# Side-chain replacements in a minibinder against HisH

The starting design is an 87-residue helical minibinder that lays its first and third helices against HisH, a subunit of imidazole glycerol phosphate synthase from Synergistales.

Target: MKQVGIVEYGAGNLGNVMRALKRLGRSGVLLESPDEIPESVSTIVLPGVGAFGPAMDSLRKKGWDRALIEWADRERPLLGICLGMQLFAEGSDENGSHRGLGLIEGKSEKLDMTPLPHMGWNDISTEDPILKPFDGSYLYFVHSYGLKNSKDRAATTEAGKVAFVSAVRKDSVMGLQFHPERSGDVGHAILDRILEELGR

Starting design: MEDLEDIMMKLFEIMEELQDNIDDEEAEELFEIFKELLEKMKKEIEEKKKEGELDEAEEEMLQYFKQQMKNFKKFMKRQERRRRRRQ

Computed backbone of the complex, before any changes:
Amino acid sequence: MKQVGIVEYGAGNLGNVMRALKRLGRSGVLLESPDEIPESVSTIVLPGVGAFGPAMDSLRKKGWDRALIEWADRERPLLGICLGMQLFAEGSDENGSHRGLGLIEGKSEKLDMTPLPHMGWNDISTEDPILKPFDGSYLYFVHSYGLKNSKDRAATTEAGKVAFVSAVRKDSVMGLQFHPERSGDVGHAILDRILEELGR
Amino acid sequence: MEDLEDIMMKLFEIMEELQDNIDDEEAEELFEIFKELLEKMKKEIEEKKKEGELDEAEEEMLQYFKQQMKNFKKFMKRQERRRRRRQ
């Protein structure tokens, strides 16, 4: 049985992701250490909420920074959700200057909008082959930071006067700024398709 | 007691709960609470306008909230269409 590995590093509510996987009939496993990744894990999910700097510190402390880069270098599927997408970037200016994992081009920056966080439902615009069936779908967002642009952008979203990158994809690495696990049947369908198609 | 920001936060929380629970018994209770809070919000806005206490930042937040209610309705309609396709 192929499993979805969910990185547990102290920065996120993992229950919604596990619940979404269960509703999809997929097996999820919490990965507490990169040294204990079962061979049955076919896709790794990096979730997250909260601040960029402390999250990167937690990943480095557990060795996840090196392990996730190696996973991506082997072209194995890696999905980031919300903060997890931002951690894939080159860095962030959230509360200082912080380096990210460097898997995706761009930097996480504070969005120039009011109110922050950007909280609620917005649509995505996409031509990405994996996401295209969901072009125009409304999905749940909650974030104050994000990528304003990226060479690896897979979807964009407009929130008032501001546009930002709502999804990225480079090779087998994909990131979503929205929460598919909290976006109802549409979000579950997006997650399901990513799990089938990413890295194929 | 409840100011405008508190009421809007509670309304957002209800919309978030509805996105997860639209088809069960809790949904009807959530809609009734939503209606009551929406009326409270309208009254609070009217009183703040009479007293000149609704500043520019509060007006921007209110417009953002109204847009999110519209977007939430679109989100909910998309969920209904996907369910019909699965039959």

Both helices meet the target's Trp121, and the third extends from the target's Pro115 to its Asp185 and Val186. All structures and outcomes here come from computational prediction, not from experiment. Each mutant is built from and compared with the incumbent, the best design so far.

## 1. Position 12

Replacing phenylalanine 12 with leucine is predicted to weaken binding greatly. Phe12 lies against the target's Met119 and Trp121, which a smaller, nonaromatic group may cover poorly. The mutant cannot be placed reliably.

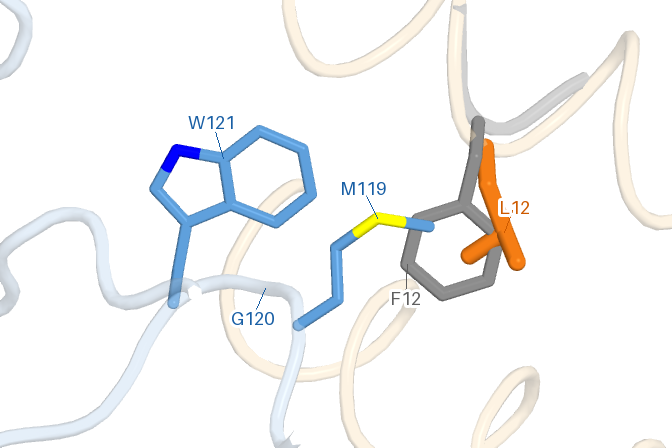
Phenylalanine 12 to leucine, overlaid on the earlier pose near target Met119 and Trp121, with the old side chain gray, the new orange and target residues blue. Each close-up shows one of several predicted models, with close polar atoms joined by dashes; a bond that most other predictions lack is treated as absent in the text.

## 2. Positions 64 and 68

Together, tyrosine 64 to glutamine and glutamine 68 to methionine are predicted to weaken binding severely. Tyr64 covers the target's Met113, Pro115 and His118, while Tyr64 and Gln68 hydrogen-bond to the target backbone at Met119 and Trp121, respectively. No dependable pose emerges, and either loss could be responsible.

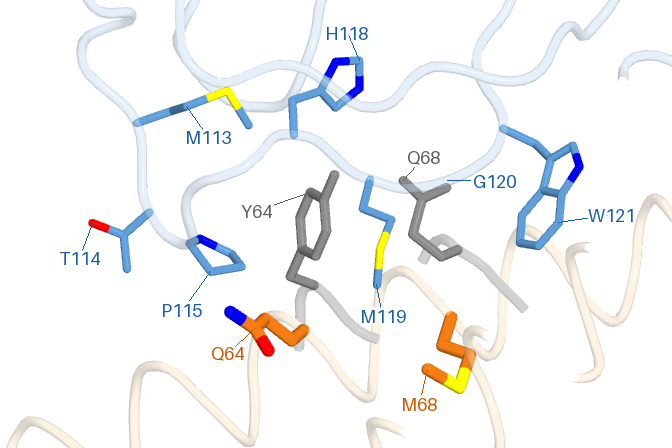
Gln64 and Met68 overlaid on the earlier pose near target Pro115, Met119 and Trp121.

## 3. Positions 68 and 71

Glutamine 68 to histidine with asparagine 71 to isoleucine gives a large predicted weakening. Both original amides hydrogen-bond to the backbone of the target's Trp121, and Asn71 also to its Asn122. The mutant's placement is uncertain, and the replacements cannot be separated here.

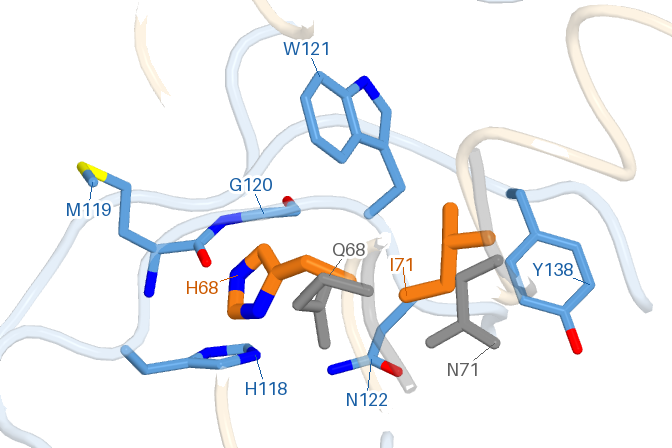
His68 and Ile71 overlaid on the earlier pose near target Trp121 and Asn122.

## 4. Position 19

Changing glutamine 19 to serine is predicted to strengthen binding greatly. Gln19 hydrogen-bonds to the target's Trp121 and Arg182 backbone; serine touches Trp121 and Tyr140 and hydrogen-bonds to Arg182 itself. The shorter side chain may let the binder settle closer, since its Asp20 gains a salt bridge to that arginine. This mutant becomes the incumbent.

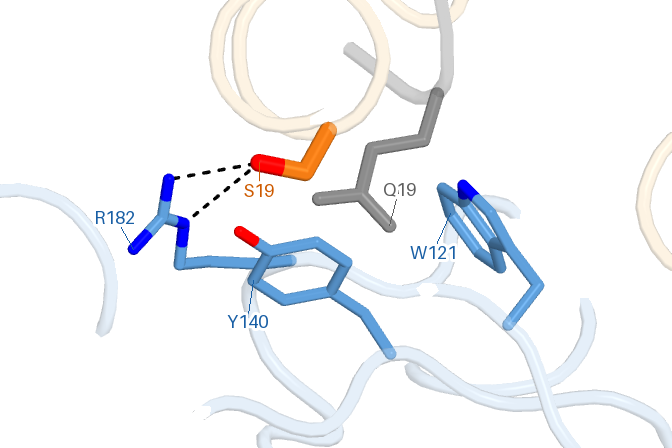
Glutamine 19 to serine near target Trp121, Tyr140 and Arg182, with the old binder overlaid on the new pose.

## 5. Positions 12 and 64

Phenylalanine 12 to asparagine with tyrosine 64 to alanine is predicted to weaken binding sharply. Both rings contact the target's Pro115 and Met119, so their removal probably uncovers a hydrophobic patch. No reliable complex is modelled.

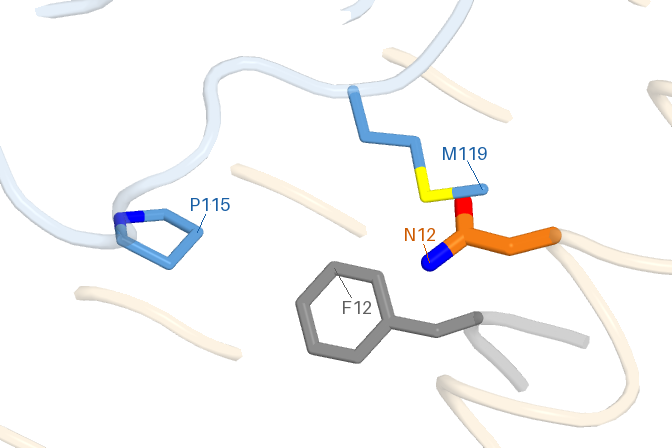
Asn12 overlaid on the earlier pose near target Pro115 and Met119.

## 6. Positions 15 and 82

With methionine 15 to arginine and arginine 82 to lysine, predicted binding weakens greatly. Met15 touches the target's Met119, and Arg82 its Asp185 and Val186. Burying a charge beside Met119 is a plausible cost, but the pose is uncertain and lysine may contribute.

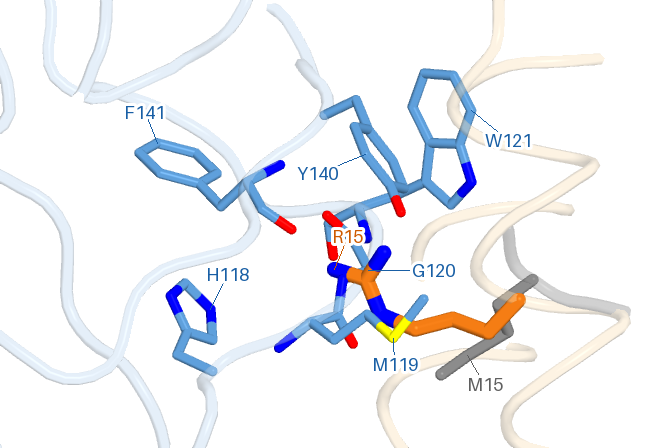
Arg15 overlaid on the earlier pose near target Met119 and Trp121.

## 7. Position 16

Glutamate 16 to isoleucine is predicted to weaken binding. The residue's contact shifts from the target's Met119 to Trp121 and Tyr140, while the binder's Ser19 loses its hydrogen bond to the target's Arg182. The added hydrophobic contact apparently does not repay this rearrangement.

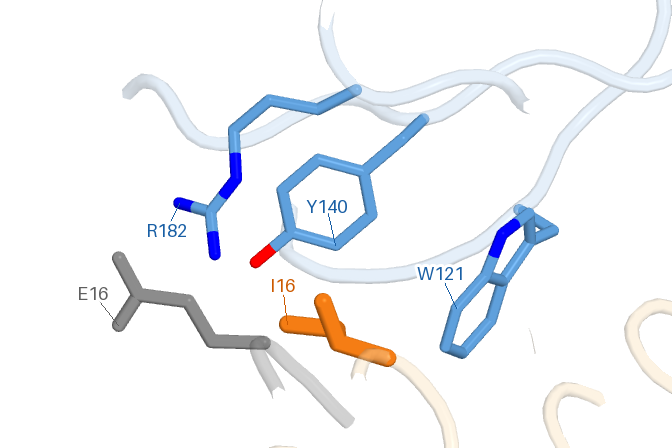
Glutamate 16 to isoleucine near target Trp121, Tyr140 and Arg182, with the old binder overlaid on the new pose.

## 8. Positions 12 and 19

Phenylalanine 12 to tyrosine and serine 19 to tyrosine jointly weaken predicted binding by a wide margin. Tyr12 keeps its contacts and adds a hydrogen bond to the target's Pro117 backbone. Tyr19 loses both the contact with the target's Trp121 and the hydrogen bond to its Arg182. Crowding at position 19 is plausible, though not isolated.

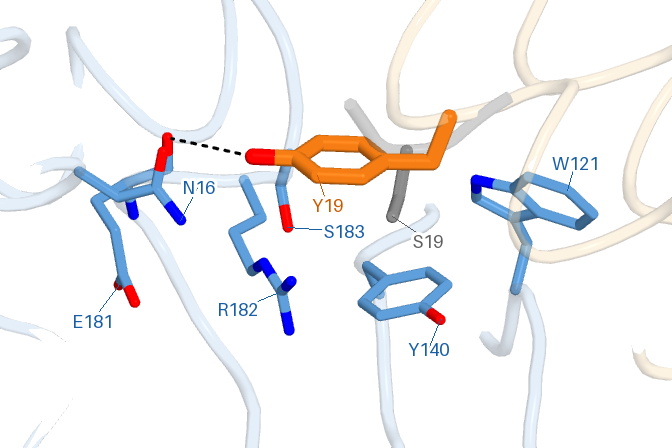
Serine 19 to tyrosine near target Trp121, Tyr140 and Arg182.

## 9. Position 68

Alone, glutamine 68 to isoleucine is predicted to weaken binding greatly. Gln68 rests against the target's Gly120 and hydrogen-bonds to the Trp121 backbone. Isoleucine cannot supply that bond, which may explain why no trustworthy pose is found.

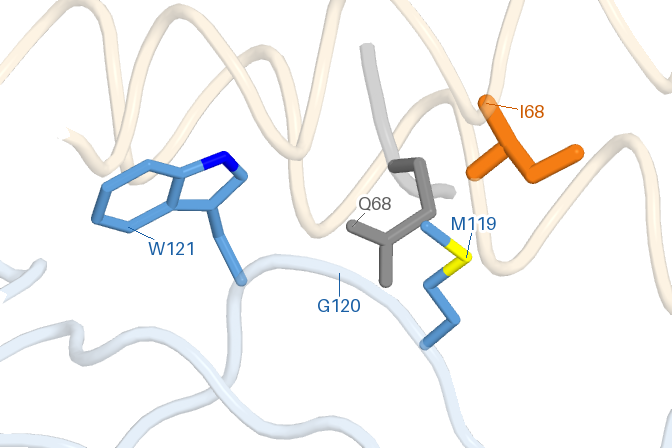
Ile68 overlaid on the earlier pose near target Gly120 and Trp121.

## 10. Position 71

Asparagine 71 to isoleucine leaves predicted binding about the same. Isoleucine forfeits the backbone hydrogen bond but still touches the target's Trp121 and Tyr138. This points toward position 68 as the problem in mutant 3, although that had a different parent. The incumbent stays.

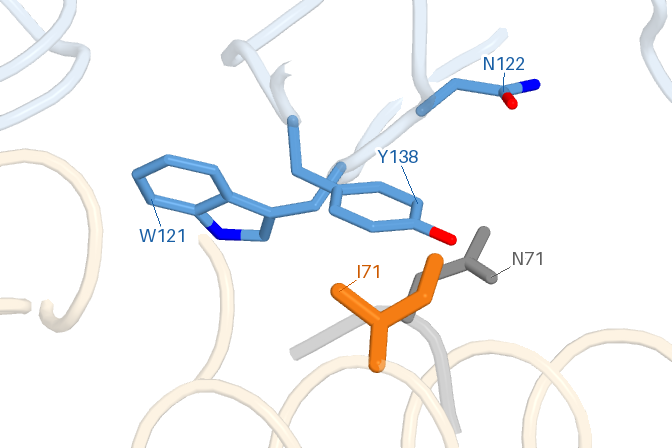
Asparagine 71 to isoleucine near target Trp121, Asn122 and Tyr138.

## 11. Positions 21 and 61

Combining asparagine 21 to aspartate with methionine 61 to threonine is predicted to strengthen binding. The binder's loop residue 21, previously without a steady partner, forms a salt bridge with the target's Arg23. Thr61 retains contact with the target's Pro115, and neighbouring Glu60 gains a hydrogen bond to the target's Thr114. Either replacement may help, and both are carried forward.

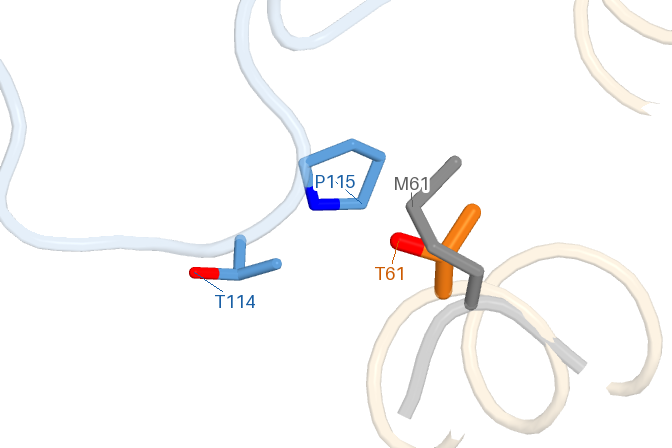
Methionine 61 to threonine near target Thr114 and Pro115.

## 12. Positions 78 and 79

Arginine 78 to glutamine with glutamine 79 to glutamate is predicted to strengthen binding. Whereas Arg78 only grazes the target, Gln78 nestles against its Ser137, Tyr138 and Val186 and hydrogen-bonds to the Tyr138 backbone. Glu79 adds a hydrogen bond to the target's Val186 backbone. These bonds may outweigh the repulsion between Glu79 and the target's Asp185. The pair joins the incumbent.

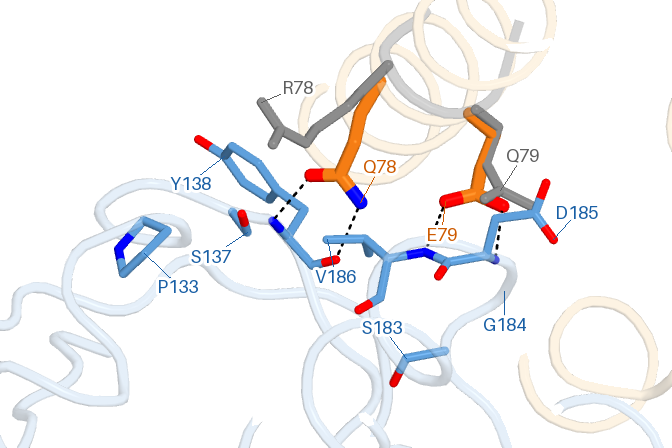
Arginine 78 to glutamine and glutamine 79 to glutamate near target Tyr138, Asp185 and Val186.

## 13. Positions 15 and 75

Methionine 15 to histidine with phenylalanine 75 to methionine brings a large predicted weakening. His15 leaves the target's Trp121 and hydrogen-bonds to its Tyr140, while Met75 loses the target's Ser183. The first helix appears displaced, as Phe12 no longer reaches the target's Pro115 or Met119.

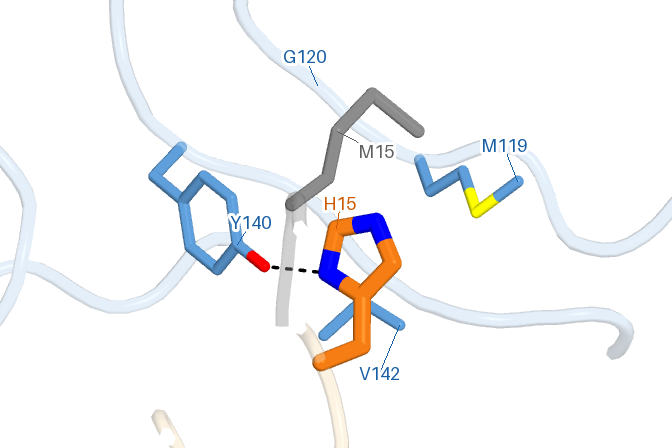
Methionine 15 to histidine near target Met119 and Tyr140, with the old binder overlaid on the new pose.

## 14. Position 61

Threonine 61 to isoleucine makes little difference to predicted binding. Isoleucine keeps contact with the target's Pro115 and adds Thr114, suggesting that the hydroxyl is dispensable. The incumbent retains threonine.

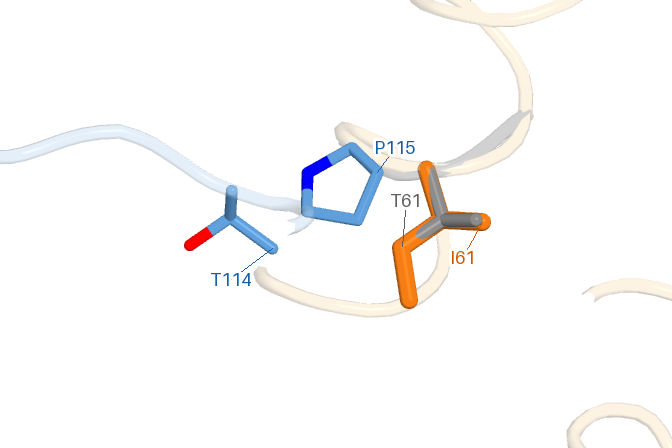
Threonine 61 to isoleucine near target Thr114 and Pro115.

## 15. Position 15

By itself, methionine 15 to histidine is predicted to weaken binding greatly. Histidine touches the target's Gly120 and Trp121 but loses Met119. Like arginine, it probably suits this nonpolar site poorly, and it could alone account for mutant 13.

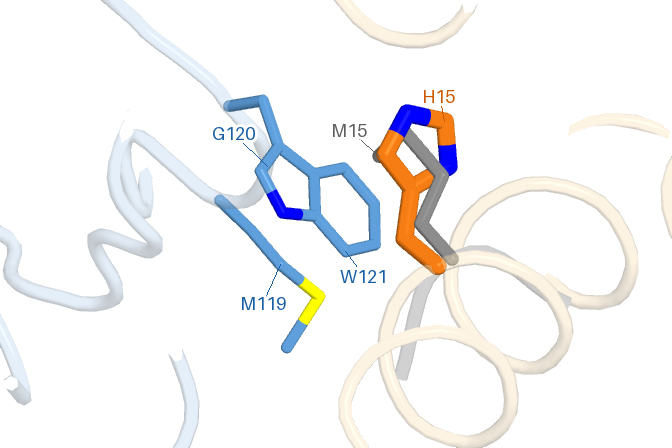
Methionine 15 to histidine near target Met119, Gly120 and Trp121.

## What the target wants from a binder

The best design is mutant 12, which carries Ser19, Asp21, Thr61, Gln78 and Glu79. It has a confidently modelled interface and is predicted to bind far more strongly than the starting design.

Final design: MEDLEDIMMKLFEIMEELSDDIDDEEAEELFEIFKELLEKMKKEIEEKKKEGELDEAEEETLQYFKQQMKNFKKFMKQEERRRRRRQ

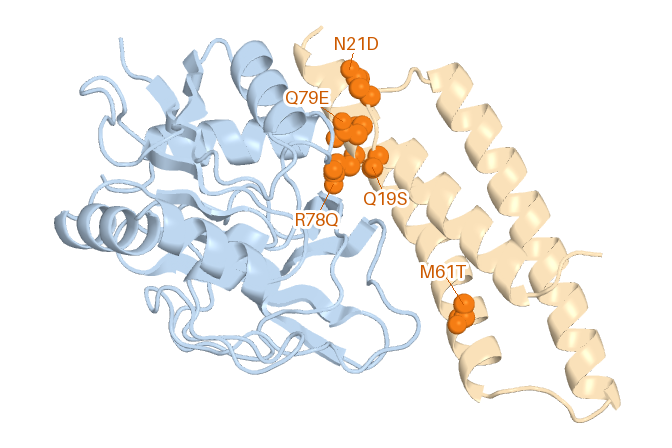
The final complex, with the target pale blue, the binder pale orange and side chains differing from the start as orange spheres.

The predictions favor hydrophobic cover for the target's Pro115, Met119 and Trp121, supplied by the binder's Phe12, Met15 and probably Tyr64. They also favor Gln68 bonding to the target's Trp121 backbone, and a small polar residue at binder position 19 beside the target's Arg182. Acidic loop residues facing the target's Arg182 and Arg23 appear useful, as do backbone hydrogen-bond partners at binder positions 78 and 79, though these are not tested singly.

Binder positions 61 and 71 tolerate isoleucine. The predictions argue against isoleucine at 16 or 68, leucine at 12, polar or charged groups at 15, and probably bulk at 19.